Client: The target is the energy transducer TonB from Muribaculaceae, and the binder is a small designed protein.
Target sequence: MTVLGNQAVFVTLPSETLSQLKTKADEIRKHLFENYDPICEFPGGNGLLKEWLSANNRIPEGYKGHERVVVLFKVQPDGEITDAKMLKQSKNEAVNEGALRLVGEMPKFRVKYYTPKKMPVGMALPIVFKDPNAIYIR
Starting binder, the first parent sequence: GPFRMPEFPAEKDLSDKQFEQVSKVLQRIDDPDMEDEFLDLVFEAQNEDEEAFQKVIKTFTYILNQ

Folding the sequences together gives this model.
């Protein structure tokens, strides 16, 4: 992702047509600049986040379910995780507490801005909780 | 499955009403693929405008009521 990803087209056209091309090019530049998404990812890439969640998730003792919850949180410009709350919650409060703790324990995210405005990035993270012993029953 | 995390700028944060609407739809979705599709679409629509956001909520509510 680049800050200046647009291309100027130089063609031999009438003045009106050249003005139209310059206007379009300016619109493309403005769009790219205003919509240039920051990089915001788990350190090493979001592919590693799946492994990290699996390795660090605290399944409640004796849990027999299989459910997916969603945590909504913000990544600050320095990578800190803030404002975690359950967007999709379990009826089992131990699952909700585990999901919020897991998110709060994540390392700082890697953040890189391509624009001068450095806004926090909101994120919705699905987390799976399942009975670790279900395979043995079958 | 594919690891996806919808992103949104903080100035496009969900209002309390929007949060409740999203949460209520999410509680009804059991299929992980449908859940991922809903999350992607609703936050994409939130980044657009309120009309787009409400259309996603209504569409999924309709699907879930079938």
């Amino acid at each position: 992702m680049t800050v200046l990803g647009n291309q100027a087209v130089f063609v031999t056209l009438p003045s009106e047509t050249l003005s139209q091309l310059k206007t379009k090019a300016d619109e493309i530049r403005k769009h790219l600049f205003e919509n240039y998404d920051p990089i915001c990812e788990f350190p090493g890439g979001n592919g590693l986040l799946k492994e990290w969640l699996s390795a660090n998730n605290r399944i409640p003792e004796g849990y027999k379910g299989h459910e997916r919850v969603v945590v909504l949180f913000k990544v600050q410009p320095d990578g800190e995780i803030t404002d975690a709350k359950m967007l999709k919650q379990s009826k089992n409060e131990a699952v909700n507490e585990g999901a919020l703790r897991l998110v709060g324990e994540m390392p700082k995210f890697r953040v890189k801005y391509y624009t001068p405005k450095k806004m926090p990035v909101g994120m919705a993270l699905p987390i799976v909780f399942k009975d670790p012993n279900a395979i043995y029953i079958r | 499955g594919p690891f996806r995390m919808p992103e949104f700028p903080a100035e496009k944060d969900l209002s309390d009403k929007q949060f409740e609407q999203v949460s209520k739809v999410l509680q009804r979705i059991d299929d992980p693929d449908m859940e991922d599709e809903f999350l992607d679409l609703v936050f994409e629509a939130q980044n657009e405008d309120e009309e787009a956001f409400q259309k996603v909520i209504k569409t999924f509510t309709y699907i879930l009521n079938q």
Structures and outcomes alike are computed, not measured: they are what a structure prediction model expects, and real binding may differ. The first mutation is F8Y, in the binder's first strand. What does adding a hydroxyl to that aromatic ring do?

Consultant: The mutant scores far below the parent sequence, so Phe8 stays. In the parent, Phe8 lies against the target's Leu72 and Gly122, and its backbone hydrogen-bonds with the backbone of Gly122. With Tyr8 the model no longer settles on a reliable placement, so there are no new contacts to interpret. One possible reason is that the added polar group fits poorly beside a greasy residue such as Leu72.

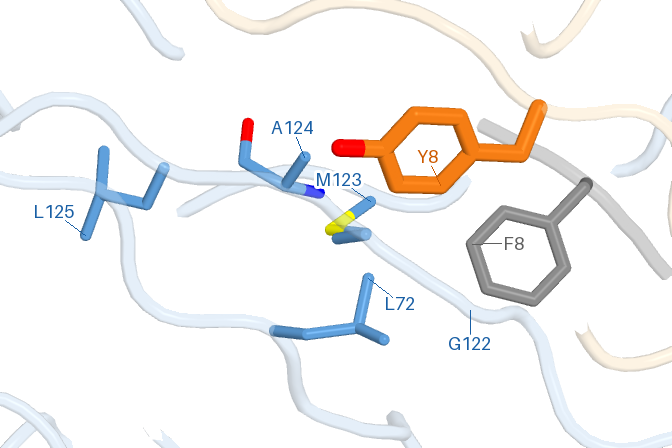
F8Y laid onto the earlier design's pose, with the old side chain in gray, the new one in orange and target residues Leu72, Gly122, Met123, Ala124 and Leu125 in blue. These views use one predicted model apiece and draw its polar contacts as dashes; the description keeps to bonds found in a majority of the models.

Client: The same kind of swap can be made at the other end of the binder. F43Y is in the second helix. How does it fare?

Consultant: Computed binding goes down by a large margin, and the parent sequence is unchanged. Phe43 rests on the target's Leu72, Leu87 and Ala124, all nonpolar. Tyr43 leaves that group and only grazes the target's Asp37, while the binder's Phe3 also loses Leu49. The likely reason is that a more polar ring is less at home among these nonpolar side chains.

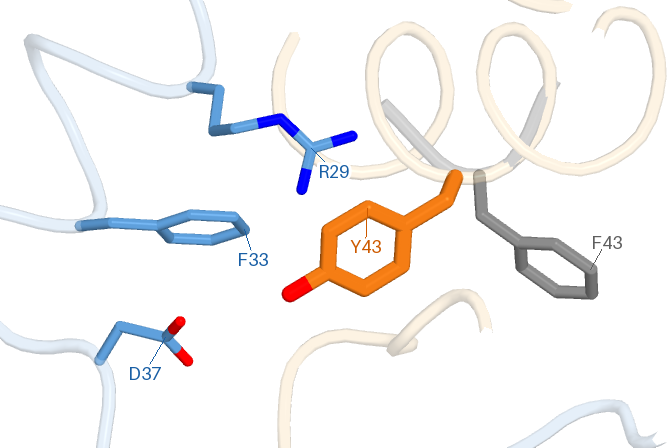
F43Y, with the old binder laid onto the new pose and target residues Arg29, Phe33 and Asp37 drawn.

Client: What if an aromatic is removed altogether? F19S, in the first helix, puts a small polar side chain in place of a large ring.

Consultant: This mutant also scores far below the parent sequence, which keeps Phe19. That ring covers the target's Leu72 and Leu87 and the chain of Lys85. With Ser19 the predicted placement is too uncertain to assign it any contacts. Serine is probably too small and too polar to replace the lost nonpolar contact.

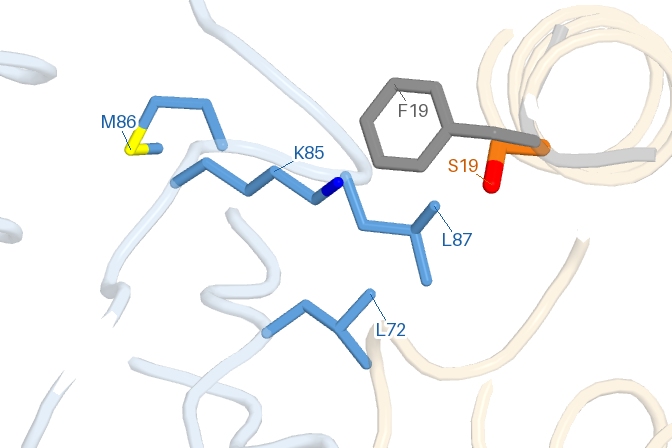
F19S laid onto the earlier design's pose, with target residues Leu72, Lys85, Met86 and Leu87.

Client: Next is a charged position. E35V, in the second helix, trades a negative side chain for a nonpolar one.

Consultant: Far below the parent sequence again, so Glu35 is kept. Glu35 forms salt bridges with two target residues, Arg68 and Lys88, and also lies along Arg68. Val35 has only slight contact with Arg68 and Val70. Valine carries no charge, so both salt bridges are gone, and that loss plausibly accounts for the drop.

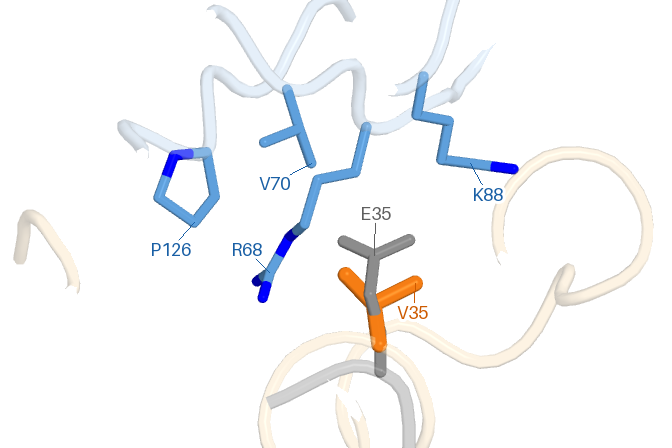
E35V beside target residues Arg68, Val70, Lys88 and Pro126.

Client: F3H is in the loop near the start of the chain. Can histidine, another ring but a more polar one, stand in for phenylalanine there?

Consultant: Computed binding goes down sharply, and Phe3 remains in the parent sequence. Phe3 sits among three target leucines or near-neighbours of them: Leu49, Leu53 and Leu125. His3 holds no lasting contact with the target, and the binder shifts in its predicted pose. Met5 loses Leu49 and Met123, and Phe8 loses Gly122. Histidine's polarity may suit a leucine-rich patch badly, though the wider shift makes it hard to pin the result on one side chain.

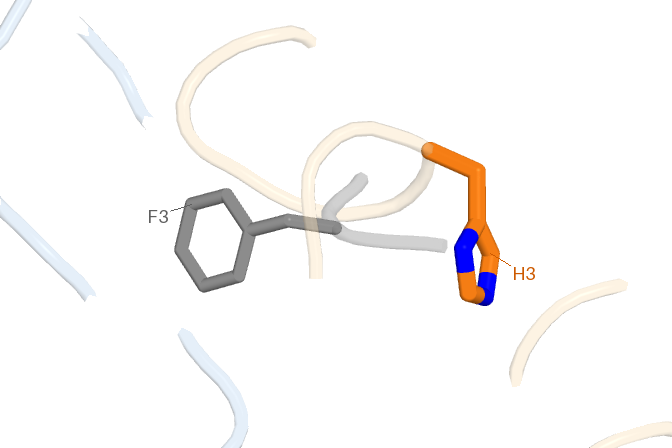
F3H with the old binder laid onto the new pose, where no target residue is close enough to be drawn.

Client: S23E, in the first helix, replaces a small polar side chain with a longer, negatively charged one. What happens?

Consultant: The mutant scores far below the parent sequence, and Ser23 stays. Serine's side chain hydrogen-bonds to the backbone of the target's Leu87 and also touches that residue. Glu23 loses both interactions, keeps only a faint contact with Lys88, and the binder adopts a different pose. Glutamate's greater bulk is a likely cause; the nearby lysine's opposite charge does not rescue the mutant.

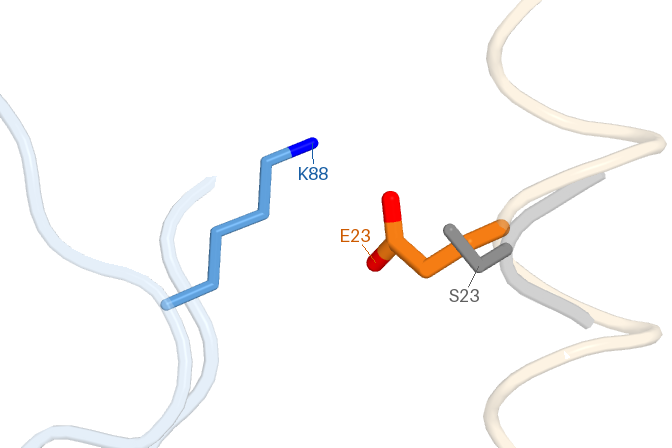
S23E, with the old binder laid onto the new pose and target residue Lys88 drawn.

Client: Three positions further along the same helix, L26D swaps a nonpolar side chain for a negative one. Does the target accept it?

Consultant: Not in the prediction: computed binding falls a long way, and Leu26 is retained. Leu26 lies against the target's Leu87 and Lys88, while its backbone hydrogen-bonds to Lys88. Asp26 keeps the backbone bond, which does not depend on the side chain, but loses the side-chain contacts. The pose also shifts, costing Phe3 its contacts with Leu49 and Leu125 and Met5 its contact with Leu49. A short charged group is probably a poor partner for Leu87.

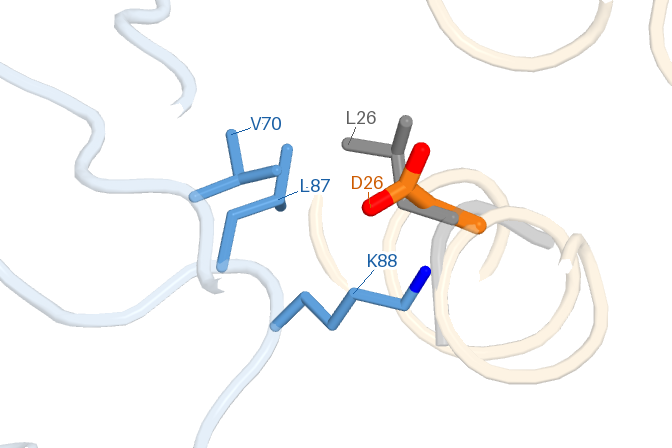
L26D, with the old binder laid onto the new pose and target residues Val70, Leu87 and Lys88 drawn.

Client: Back to position 19. F19I keeps the side chain nonpolar but removes the aromatic ring. Is that enough?

Consultant: It is not enough here; the mutant scores far below the parent sequence, so Phe19 is still in place. The contacts at stake are the same ones, with the target's Leu72, Lys85 and Leu87, and once more no dependable placement is predicted. Since serine and isoleucine both fail, nonpolar character alone does not appear sufficient. The size or flatness of the phenyl ring may matter.

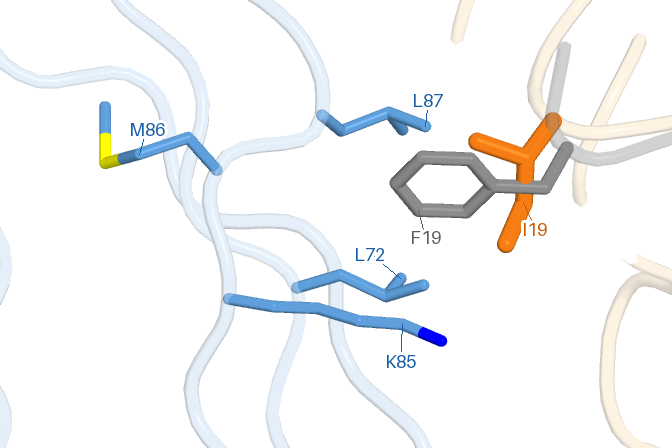
F19I laid onto the earlier design's pose, with target residues Leu72, Lys85, Met86 and Leu87.

Client: G1Q changes the very first residue, in the loop, from no side chain to a long polar one. What does the model expect?

Consultant: A large drop in computed binding, and Gly1 is kept. Gly1 has only a passing contact with the target's Lys50, and Gln1 has no stable contact at all. The visible losses lie elsewhere: the pose shifts, Phe3 comes away from Leu49 and Leu125, and Met5 from Met123. Why a change at this edge should have so large an effect is not clear from the contacts.

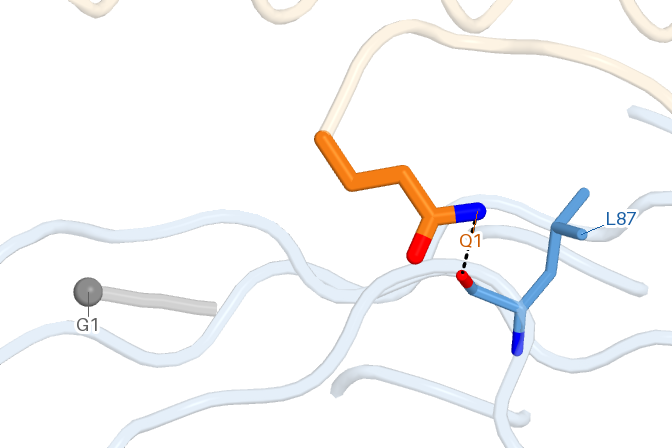
G1Q, with the old binder laid onto the new pose and target residue Leu87 drawn.

Client: F8Q returns to the first strand and puts an uncharged polar chain where the ring was. How does it compare?

Consultant: It scores far below the parent sequence, which still carries Phe8. The ring's contacts with the target's Leu72 and Gly122 have no reliable replacement, because the model cannot place the mutant with confidence. Glutamine is polar and lacks a ring, so it is likely a weak match for Leu72.

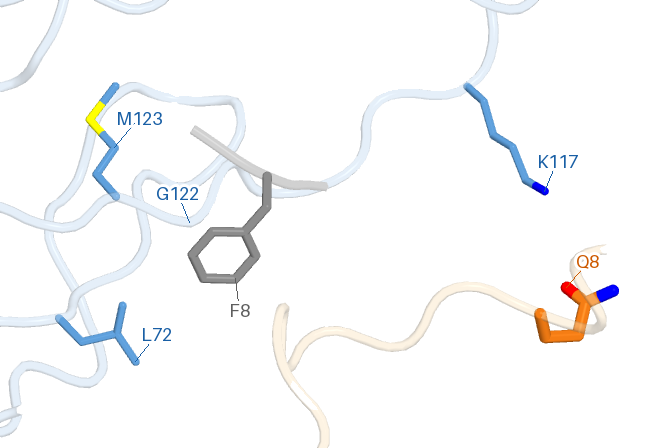
F8Q laid onto the earlier design's pose, with target residues Leu72, Lys117, Gly122 and Met123.

Client: Next door, E7Q keeps nearly the same shape but removes the negative charge. What changes?

Consultant: Computed binding goes up, and E7Q is carried forward into a new parent sequence. Glu7 lies against the target's Met123; Gln7 keeps that contact and adds Val121. Both target residues are nonpolar, so an uncharged side chain may be easier to bury beside them than a charged one.

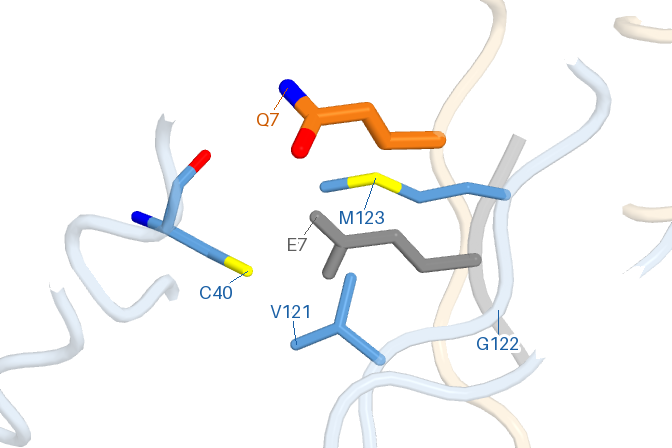
E7Q, with the old binder laid onto the new pose and target residues Cys40, Val121, Gly122 and Met123 drawn.

Client: On this parent with Gln7, F3N replaces the loop phenylalanine with a small polar residue. What is the effect?

Consultant: Computed binding stays about level, so the parent sequence keeps Phe3. In this parent, Phe3 touches the target's Leu49, Lys50 and Leu125. Asn3 retains only a light contact with Lys50, yet the score hardly moves. The contacts do not explain why so much can be lost at so little cost. F3H did far worse, but it was tried before Gln7 was present, so the two results are not a clean comparison.

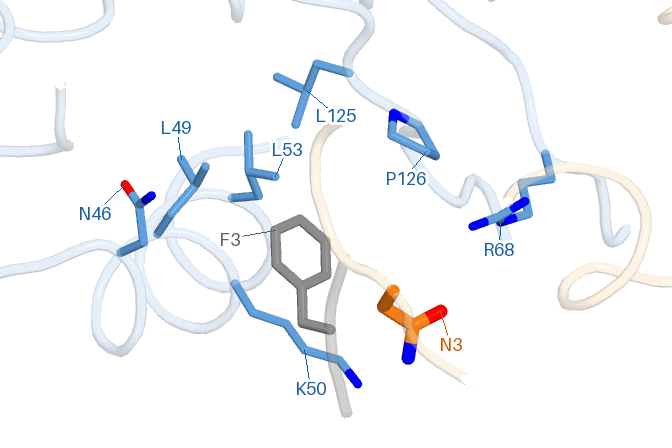
F3N beside target residues Asn46, Leu49, Lys50, Leu53, Arg68, Leu125 and Pro126.

Client: F8E places a negative charge at position 8, still with Gln7 alongside. Where does it land?

Consultant: Far below the parent sequence, so Phe8 is kept. In this parent, Phe8 reaches the target's Leu72, Gly122 and Met123 and holds its backbone hydrogen bond with Gly122. Glu8 gives no trustworthy placement. A charged side chain is probably costly to set against Leu72 and Met123.

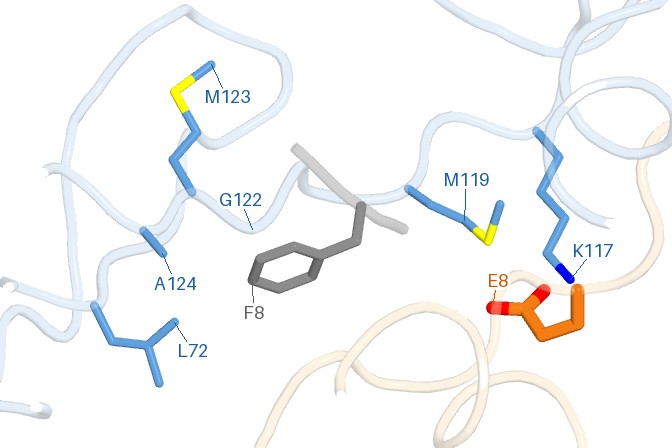
F8E laid onto the earlier design's pose, with target residues Leu72, Lys117, Met119, Gly122, Met123 and Ala124.

Client: E37F, in the second helix, exchanges a negative side chain for a large nonpolar ring. Does that help or hurt?

Consultant: Neither, to any clear degree: the mutant scores about the same, and the parent sequence keeps Glu37. Glu37 forms a salt bridge with the target's Lys22. Phe37 gives that up and lies instead against Leu21, Lys24, Ala25 and Ile28. Elsewhere, Phe3 gains Leu53 and Gln7 gains a hydrogen bond to the backbone of Pro38, but Arg4 comes close to the target's Arg29, a like charge, and Ala10 and Glu11 lose contacts with Lys74 and Met119. The gains and losses may roughly cancel.

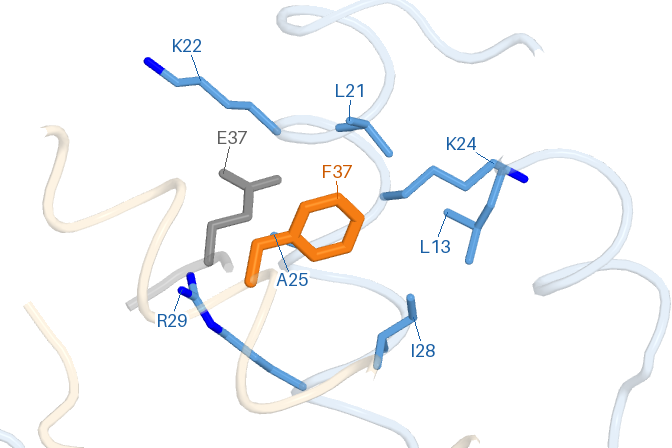
E37F beside target residues Leu13, Leu21, Lys22, Lys24, Ala25, Ile28 and Arg29.

Client: F8Y can be tried again, this time on the parent with Gln7. What does the model expect now?

Consultant: The mutant scores above the parent sequence, and F8Y is carried forward beside E7Q. Tyr8 keeps the contacts with the target's Leu72 and Gly122 and the backbone hydrogen bond with Gly122, though it gives up Met123. Gln7 now hydrogen-bonds through its side chain to the backbone of Pro38, which may contribute. The same mutation fell far short when residue 7 was glutamate, so its computed effect depends on the background; the contacts do not show why.

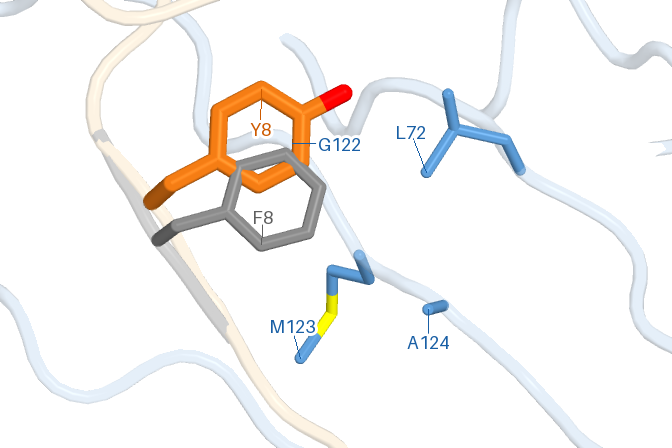
F8Y on the parent with Gln7, beside target residues Leu72, Gly122, Met123 and Ala124.

Client: N65D adds a negative charge near the end of the chain, in the third helix. Does it matter?

Consultant: Computed binding is essentially unchanged, and the parent sequence keeps Asn65. Neither Asn65 nor Asp65 makes a lasting contact with the target, which fits the flat result.

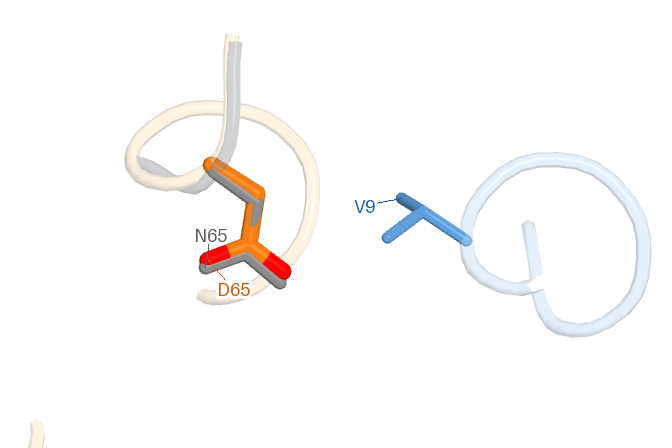
N65D, with the old binder laid onto the new pose and target residue Val9 drawn.

Client: Which sequence is the overall best, then?

Consultant: The best by prediction is the starting binder with E7Q/F8Y, which scores above the start and has a confidently predicted interface: GPFRMPQYPAEKDLSDKQFEQVSKVLQRIDDPDMEDEFLDLVFEAQNEDEEAFQKVIKTFTYILNQ

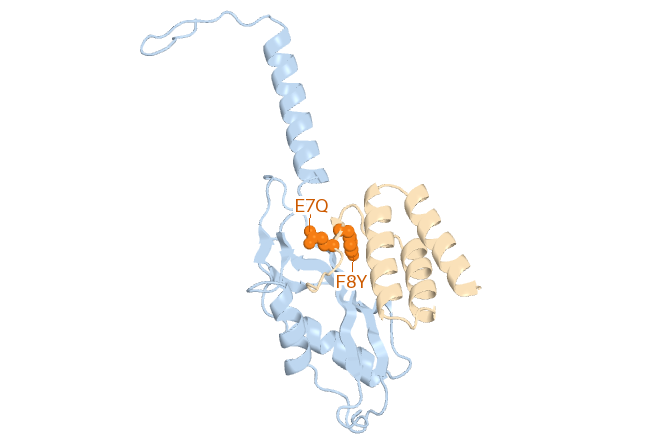
The whole final complex, with the target in pale blue, the binder in pale orange and the side chains that differ from the start as orange spheres.

Client: What does this target want from a binder?

Consultant: The predictions favor large nonpolar side chains over the target's patch around Leu72 and Leu87. Phe19 is best left alone, since serine and isoleucine both fail there, and Phe43 is preferred to tyrosine. Leu26 suits Leu87 and Lys88 better than aspartate does.

Position 8 favors an aromatic ring: glutamine and glutamate both score far below phenylalanine. Tyrosine is favored only with Gln7 in place, so those two positions should be considered together. At position 7 itself, the neutral glutamine is preferred to glutamate.

Charge belongs where the target offers its opposite. Glu35 pairs with Arg68 and Lys88, and replacing it with valine is costly. Asp36 and Asp13 also form salt bridges, with Arg68 and Lys74, but neither was varied. Position 23 favors the small serine, which can hydrogen-bond to the backbone of Leu87, over the bulkier glutamate.

Some positions are less settled. At position 3, histidine does badly in the starting background, while asparagine costs little once Gln7 is present. Positions 37 and 65 tolerate the one change tried at each. Gly1 is safer unchanged, though the reason is unclear. Above all, the predictions advise against putting polar or charged groups into the nonpolar patch, and against assuming that a mutation rejected in one background will fail in another.